Designing a nanobody against the flagellar assembly factor FliW

The surface that this nanobody covers on Clostridium FliW is a patch of largely hydrophobic strands, bordered by loops that mix nonpolar side chains with serines and charged residues. All structures and changes in binding described here are computed, not measured.

Target sequence: MELISPIHGKIQYKKEEVITFKKGIPGCEEYKTYVIKEIEESPFKILQSVQNNELAFIIISPFYVIEDYEIKLSGEIIKNIKIENQKDVMIYSIVNVSSKVENITTNLRAPLVLNIKEKFGEQLIVDKDVYKIKHPLM

Starting nanobody: EVQLVESGGGLVQAGGSLRLSCVASGITYNMLAMAWYRQPPGNERDWVATILAFYTSYADSVKGRFTVSRDNAKNTLYLQMNSLEPEDTATYYCWDQNAFIWGQGTLVTVSS

Structure prediction before any mutation:
Amino acid sequence: MELISPIHGKIQYKKEEVITFKKGIPGCEEYKTYVIKEIEESPFKILQSVQNNELAFIIISPFYVIEDYEIKLSGEIIKNIKIENQKDVMIYSIVNVSSKVENITTNLRAPLVLNIKEKFGEQLIVDKDVYKIKHPLM
Amino acid sequence: EVQLVESGGGLVQAGGSLRLSCVASGITYNMLAMAWYRQPPGNERDWVATILAFYTSYADSVKGRFTVSRDNAKNTLYLQMNSLEPEDTATYYCWDQNAFIWGQGTLVTVSS
Repeated sequence: MELISPIHGKIQYKKEEVITFKKGIPGCEEYKTYVIKEIEESPFKILQSVQNNELAFIIISPFYVIEDYEIKLSGEIIKNIKIENQKDVMIYSIVNVSSKVENITTNLRAPLVLNIKEKFGEQLIVDKDVYKIKHPLM
Repeated sequence: EVQLVESGGGLVQAGGSLRLSCVASGITYNMLAMAWYRQPPGNERDWVATILAFYTSYADSVKGRFTVSRDNAKNTLYLQMNSLEPEDTATYYCWDQNAFIWGQGTLVTVSS
């Protein structure tokens, strides 16, 4: 399967790679299916909608920014995205591309949690004051 | 309302250089996530380069010859094109990921 992402170029993906956000992502709830693609020679990835080629989120591992980043998953989240094993969990934070500050920021307060085995994802809120919505990447 | 205007295109001999500019107006944010595309005559629009924060990536056909850069103080994205080849002939467009908008394009013609 193939699409053109304006920020990434041509994306080829398999149906099995599609990740479903059953609740969508806040602000874009009508788009529920995405693929993740690498950006070569960078820590960034693209979370690309397969329903709207122009919709993509720039994402980064929060561990790139805070080495000891941690979250606790509620029983509800574990059930909703069908987590059976911690090794199947991936965590990303969304990069803020609308910032007026010189430093790019990422949202460590509201990470995306993915089950890479079952291909489900959900955005959750972390209740820790140290994790900022606009955390500098540099 | 955000608008993007490309400029700097023109006629150049093979082996030459050009610098394209993409000036953003109506913008209230830094140009953190931008891309350059080109559309050769009679062909589809092809990806050329992306800039994300301090990172850049390039299509294989332009690696080592083209450089994307940004000046946030001037709200301007640049594409430095060196060692131009006739196959680089195209209309060049910029894209702003935050605004979901294309520029109007600037024509580059590379003669042999």

Numbering is sequential along each chain, with no antibody scheme. Initially, the binder's CDR1 lies along the target loop from Val97 to Ile104, CDR2 covers target Phe44 and Ile58, and the framework and CDR3 gather around target Pro6 and Ile7. Each candidate is made from the best design so far, the incumbent.

The first candidate carries A99L, at a CDR3 alanine with no lasting target contact. After this substitution, the binder is predicted to bind more loosely. The variant cannot be placed reliably on FliW, so contacts do not explain the loss.

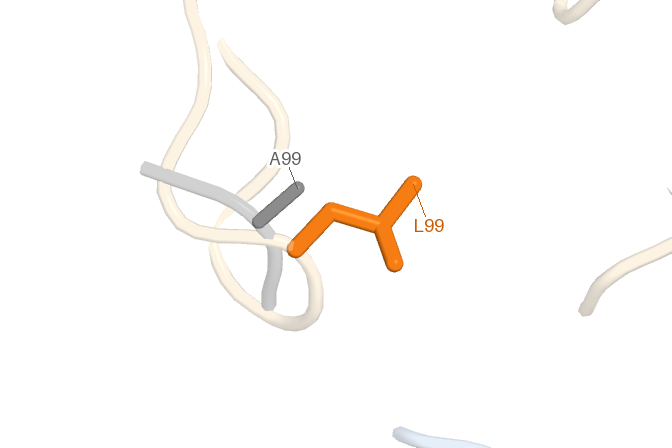
A99L, with the old side chain gray and the new one orange; target residues, blue in other close-ups, are too distant to be drawn. Throughout, dashed lines are the polar contacts of just the one model drawn; only those that persist from model to model count as bonds in the text.

S57E changes a CDR2 serine that only grazes target Ile39. With S57E, the predicted association seems to improve, and this candidate becomes the incumbent. The glutamate rests against target His8 and hydrogen bonds to it, while binder Ala35 gains contact with target Ile7. The longer reach to a polar partner may outweigh repulsion from nearby target Glu40.

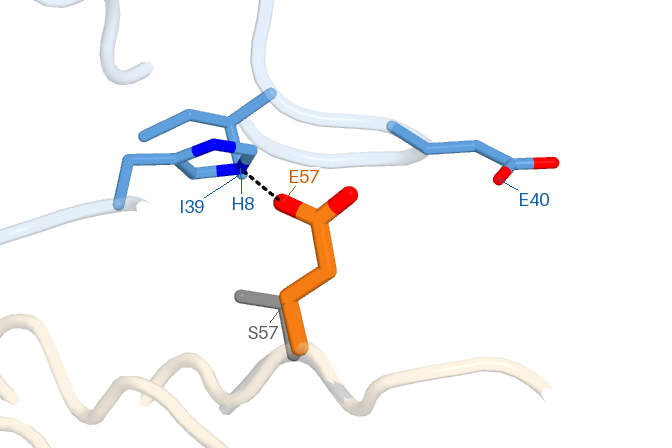
S57E with target His8, Ile39 and Glu40.

N30D alters a CDR1 asparagine that now lightly brushes target Val97, Ser99, Lys100 and Val101. Against the incumbent, N30D loses on predicted binding. No dependable pose emerges. Aspartate keeps the shape of asparagine but adds charge and removes a hydrogen bond donor, which this version of the loop may tolerate poorly.

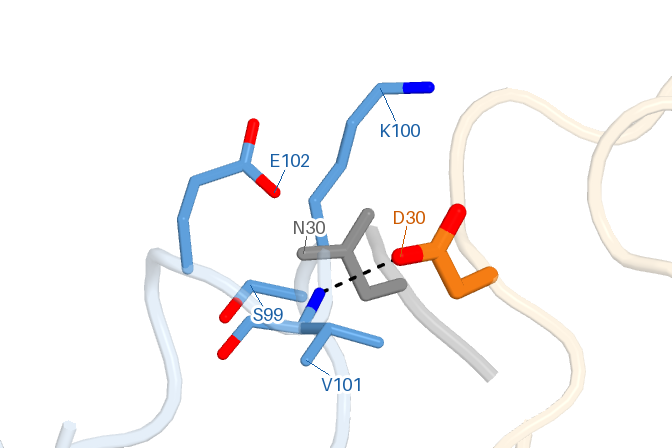
N30D beside target Ser99, Lys100, Val101 and Glu102.

The next candidate combines N30D with N98D and F100G. In CDR3, Asn98 lies against target Val97 and Ser98, and Phe100 against target Glu54. Following these substitutions, the binder is expected to bind less tightly. Its placement is uncertain. Added negative charge or the missing aromatic ring could contribute, but their effects cannot be separated.

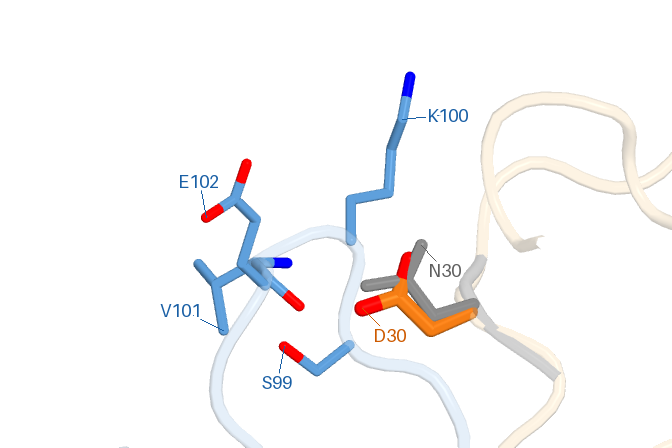
N30D, with the variant laid onto the earlier design's pose, near target Ser99 through Glu102.

N30Y, A53L and Q97F together touch all three CDRs. Besides the light contacts of binder Asn30, they affect Ala53, which meets target Phe44, and Gln97, which contacts target Ile7 and hydrogen bonds to the backbone of target Glu54. This variant's predicted affinity decreases sharply. There is no trustworthy pose to inspect, although crowding is plausible when three side chains grow at once.

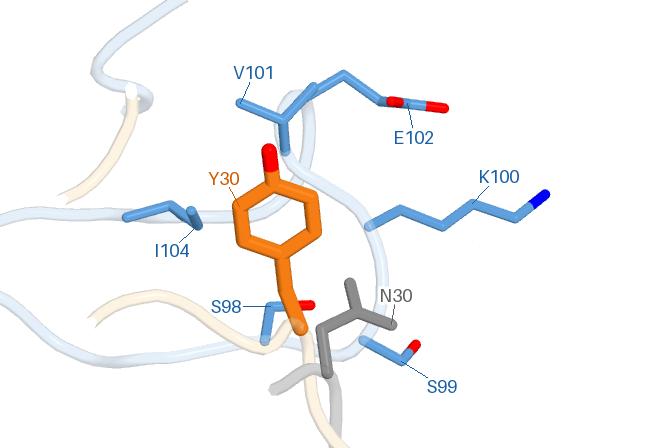
N30Y with target Ser98 through Glu102 and Ile104.

T50W replaces a CDR2 threonine that sits against target Ile7 and hydrogen bonds to its backbone. What T50W does to predicted binding is reduce it greatly. The complex has no well-defined arrangement. Tryptophan removes the hydroxyl and adds a large ring system, probably more than this close-fitting site can hold.

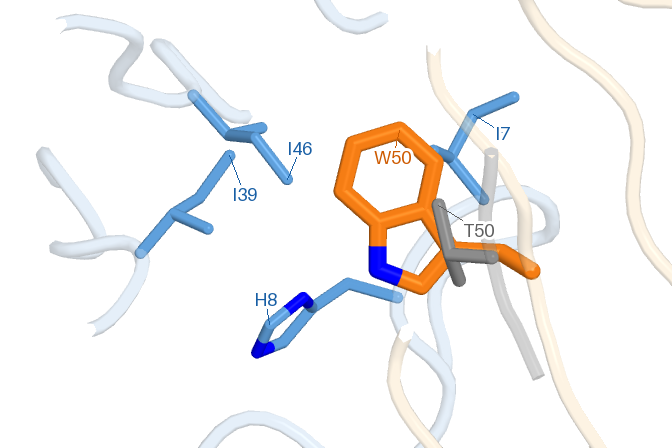
T50W among target Ile7, His8, Ile39 and Ile46.

A33W enlarges a CDR1 alanine that contacts target Ile7. After A33W, the binder is expected to bind more loosely. Yet the ring reaches target Ile7, His8, Ile46, Ala56 and Ile58, and hydrogen bonds to the histidine. Binder Trp95 loses contact with target Glu54, so fitting the ring into this incumbent may carry a cost elsewhere. Added contacts alone do not guarantee a better prediction.

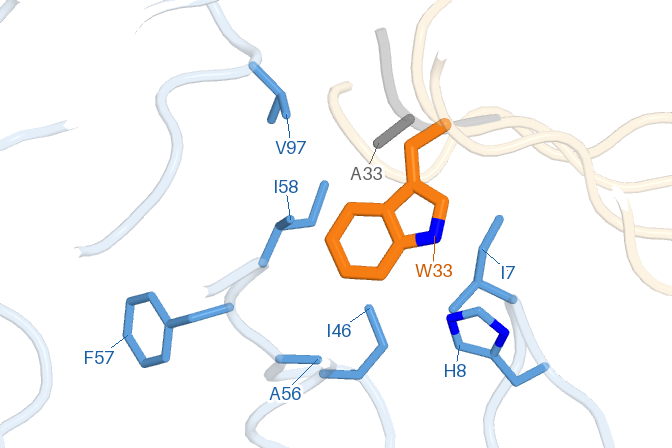
A33W with target Ile7, His8, Ile46, Ala56 and Ile58.

A53I puts a branched side chain where the binder's alanine meets target Phe44. With A53I, the modelled association seems to deteriorate severely. No reliable pose is found. Isoleucine branches close to the backbone, and the binder's loops, as they stand, may be unable to accommodate it.

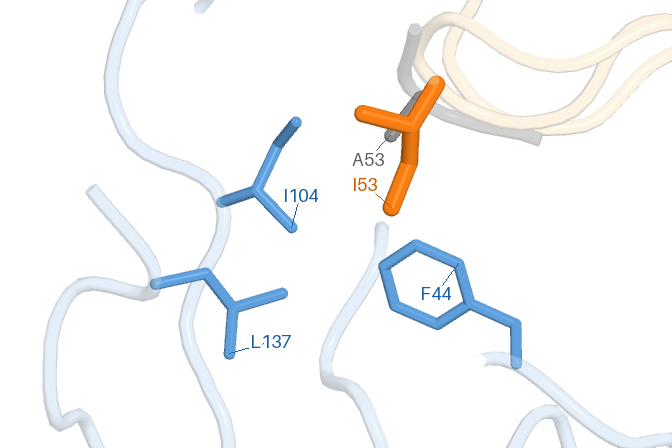
A53I near target Phe44, Ile104 and Leu137.

F54Y adds a hydroxyl to the CDR2 phenylalanine that rests on target Met138. Against the incumbent, F54Y loses on computed binding. The tyrosine contacts target Val101 instead. A more polar ring may be less suited to the methionine, whose flexible, sulfur-containing chain is a good partner for phenylalanine.

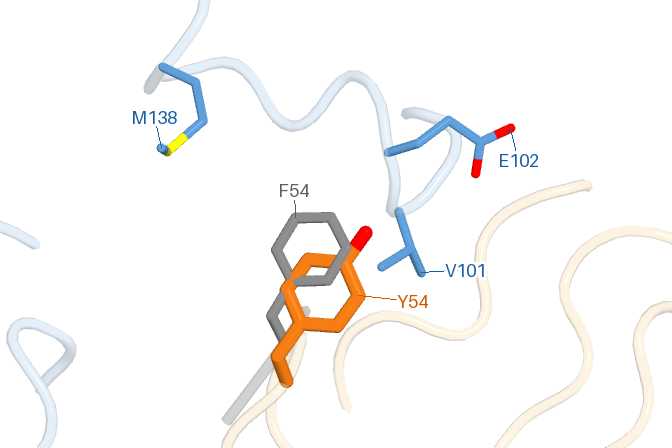
F54Y with target Val101, Glu102 and Met138.

Another candidate brings together Y29H, N30D and L52V. Binder Tyr29 and Asn30 only skim the target loop around Lys100, while binder Leu52 lies on target Phe44 and Ile58. Following these substitutions, the binder is predicted to bind far more tightly, and all three join S57E in the incumbent. His29 now meets target Ser98. Asp30 lies against target Lys100 and Val101, hydrogen bonding to the latter's backbone, and Val52 adds target Ile39 to the leucine's partners. Since N30D alone is unfavorable, its neighbors may help CDR1 settle, or may simply outweigh its cost. No single substitution can take the credit.

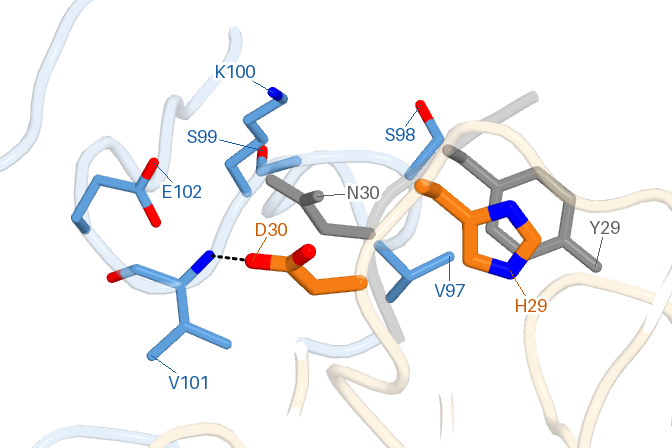
N30D and Y29H along the target loop from Val97 to Glu102.

E57Y removes the binder glutamate that hydrogen bonds to target His8 and lies against the like-charged target Glu40. The variant's computed affinity decreases. Tyrosine contacts target His8 and Ile39 without that hydrogen bond, and binder Tyr37 loses a bond to the backbone of target Gly9. The polar contact appears to be worth more than relief from repulsion.

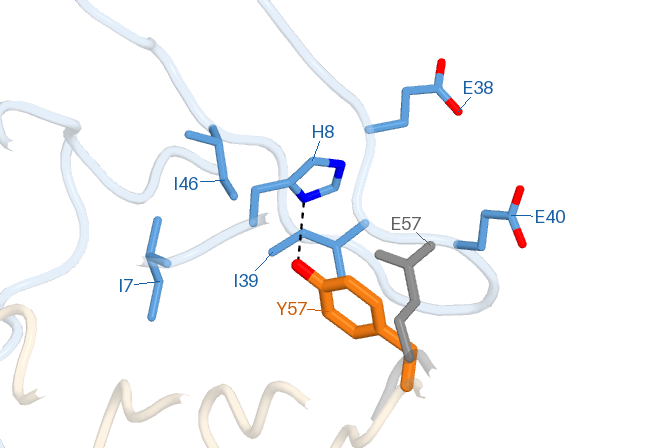
E57Y with target His8, Ile39, Glu40 and their neighbors.

M34L, Q97F and N98S come as a group. Binder Met34 scarcely reaches target Ile7, Gln97 bridges target Ile7 and the Glu54 backbone, and Asn98 contacts target Val97 and Ser98. Their predicted effect on binding is to reduce it greatly. The pose is unresolved. Phenylalanine cannot make glutamine's side-chain hydrogen bonds, and both candidates containing Q97F fare very poorly, but neither isolates it.

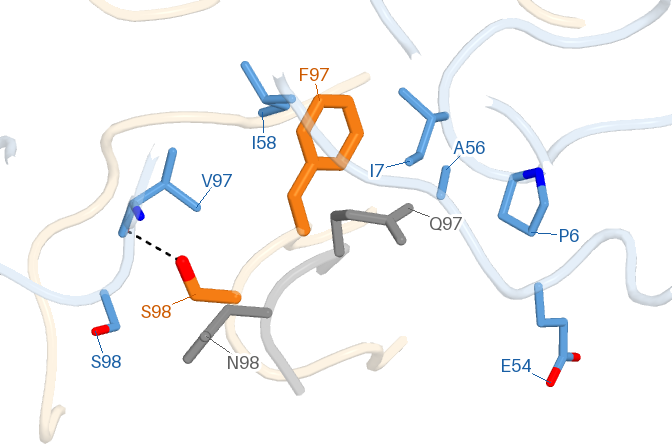
Q97F and N98S with target Pro6, Ile7, Glu54, Val97 and Ser98.

M34F, V52I and Y55L change that same methionine and two CDR2 residues. Val52 contacts target Ile39, Phe44 and Ile58, and Tyr55 lies along target Glu41 through Phe44. After these substitutions, the binder is predicted to bind more loosely. The pose shifts: Ile52 meets target Ile7, Ile58 and Val97, Leu55 moves to target Ile39 and Ile58, and Phe34 remains marginal. Losing the tyrosine's broad cover of the loop is one possible cause.

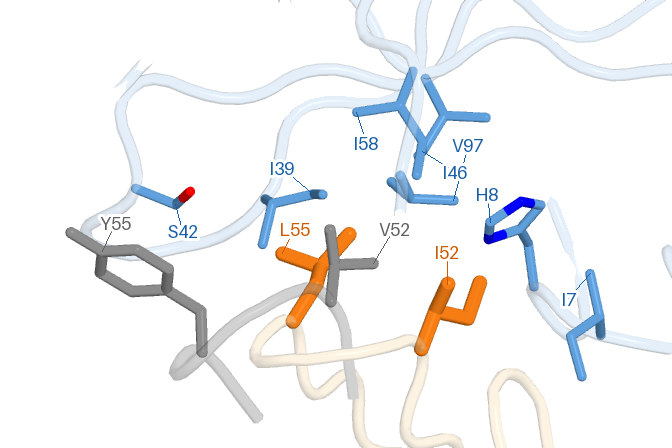
Y55L and V52I with target Ile7, Ile39, Ser42, Ile58 and Val97.

A33W is now tried on the incumbent carrying His29, Asp30 and Val52, where the alanine makes only glancing contact with target Ile7 and Val97. With A33W, the predicted association seems to improve, and the substitution is kept. The ring lies against target Ile7, Ala56, Phe57, Ile58 and Val97 and hydrogen bonds to target His8, while binder Asp30 gains a backbone bond with target Ser99. Tryptophan suits a hydrophobic hollow with a polar edge. The smaller Val52 may leave room that Leu52 did not, though the CDR1 changes could also explain the reversal.

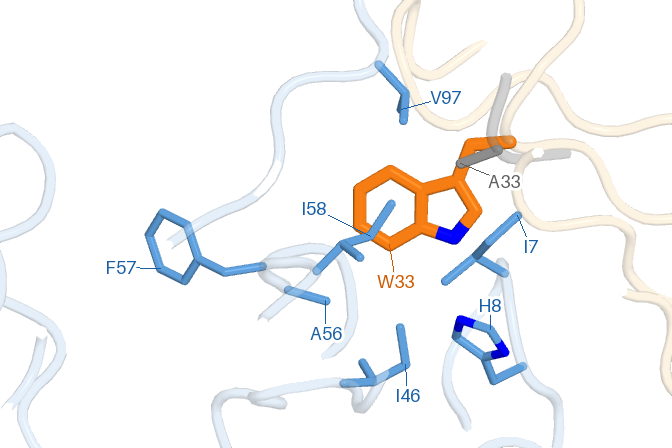
A33W with target Ile7, His8, Ala56, Phe57, Ile58 and Val97.

L32W enlarges the neighboring binder leucine, which nestles among target Val97, Val101 and Ile104. Against the incumbent, L32W loses heavily on predicted binding. The tryptophan contacts target Ile58 and Val97 through Ser99, with a hydrogen bond to the Val97 backbone. However, binder Asp30 loses its backbone bond to target Ser99 and its salt bridge to target Lys100, suggesting that the ring pushes CDR1 out of register.

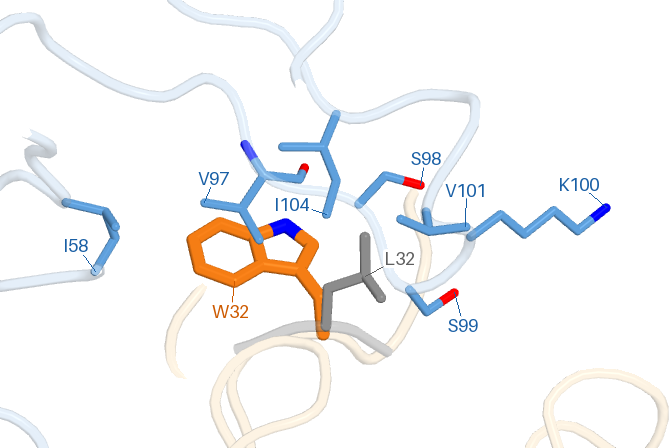
L32W with target Ile58, Val97 through Val101, and Ile104.

D30R reverses the charge of that binder aspartate, which pairs with target Lys100 and bonds to the backbone of target Ser99 and Val101. Following D30R, the binder is expected to bind far less tightly. Arginine lies along target Ser98 through Lys100 and bonds to the Ser98 backbone, but the earlier polar links vanish and binder His29 loses its serine contacts. A long, positive side chain probably fits poorly beside the lysine.

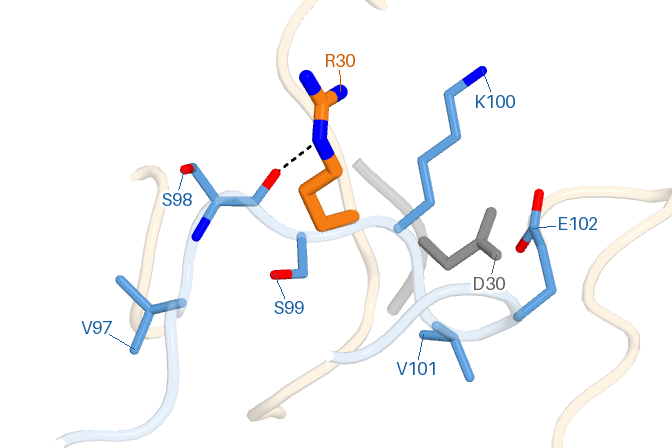
D30R beside target Val97 through Glu102.

A53I is tried again, this time with the binder's alanine only faintly touching target Phe44 and Ile104. The variant's predicted affinity increases, and it becomes the incumbent. Isoleucine fits against target Phe44, Val97 and Ile104, and binder Asn98 gains a hydrogen bond to target Ser98. The intervening changes at binder positions 29, 30, 33 and 52 may have left a hydrophobic gap that isoleucine can fill.

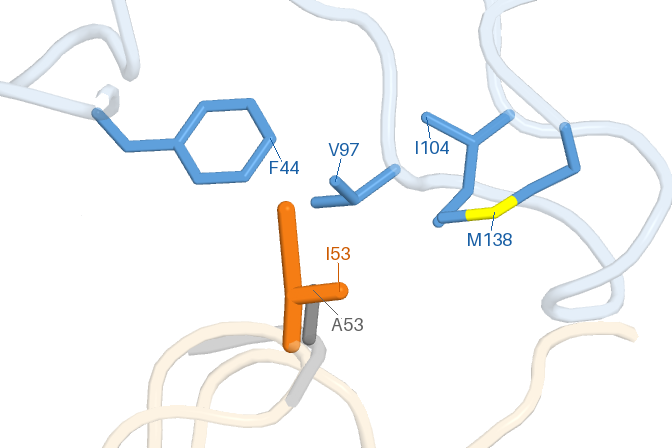
A53I with target Phe44, Val97, Ile104 and Met138.

This candidate is the best overall. It carries Y29H, N30D, A33W, L52V, A53I and S57E, has a confidently modelled interface, and is predicted to bind far better than the starting nanobody.

Final nanobody: EVQLVESGGGLVQAGGSLRLSCVASGITHDMLWMAWYRQPPGNERDWVATIVIFYTEYADSVKGRFTVSRDNAKNTLYLQMNSLEPEDTATYYCWDQNAFIWGQGTLVTVSS

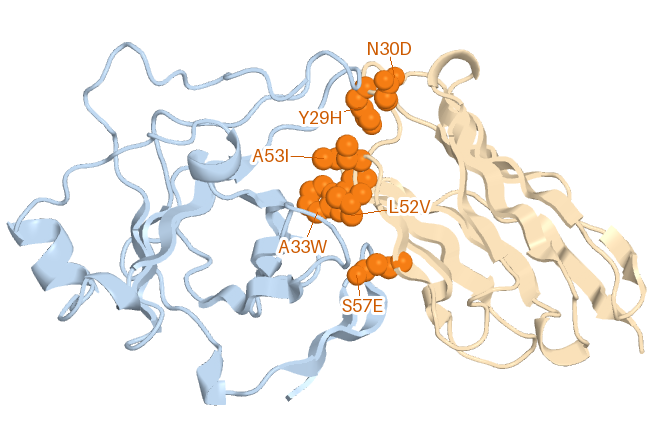
The final complex, with FliW pale blue, the nanobody pale orange and the side chains that differ from the start as orange spheres.

The predictions favor a binder that fills FliW's hydrophobic patch with side chains sized to suit one another. Binder Trp33 covers target Ile7, Ile58 and Val97, a compact Val52 meets target Ile39 and Ile58, and Ile53 reaches target Phe44 and Ile104. The tryptophan and isoleucine help only in the later backgrounds, so they should travel with their neighbors. Around them, the favored design keeps Leu32 against the target's valines, Phe54 on target Met138 and Tyr55 along the target's Glu41 loop, while framework Tyr37 and Trp47 cover the target's N-terminal segment.

For polar contacts, the predictions favor binder Asp30 beside target Lys100, when accompanied by His29 and Val52, and retain Thr50, Gln97 and Asn98 as partners for the target backbone. Glutamate is preferred at binder position 57, where it first bonds to target His8 and finally forms a salt bridge with target Lys37. The choices to avoid are tryptophan at binder positions 32 and 50, arginine at 30, tyrosine at 54 or 57, and leucine at 99.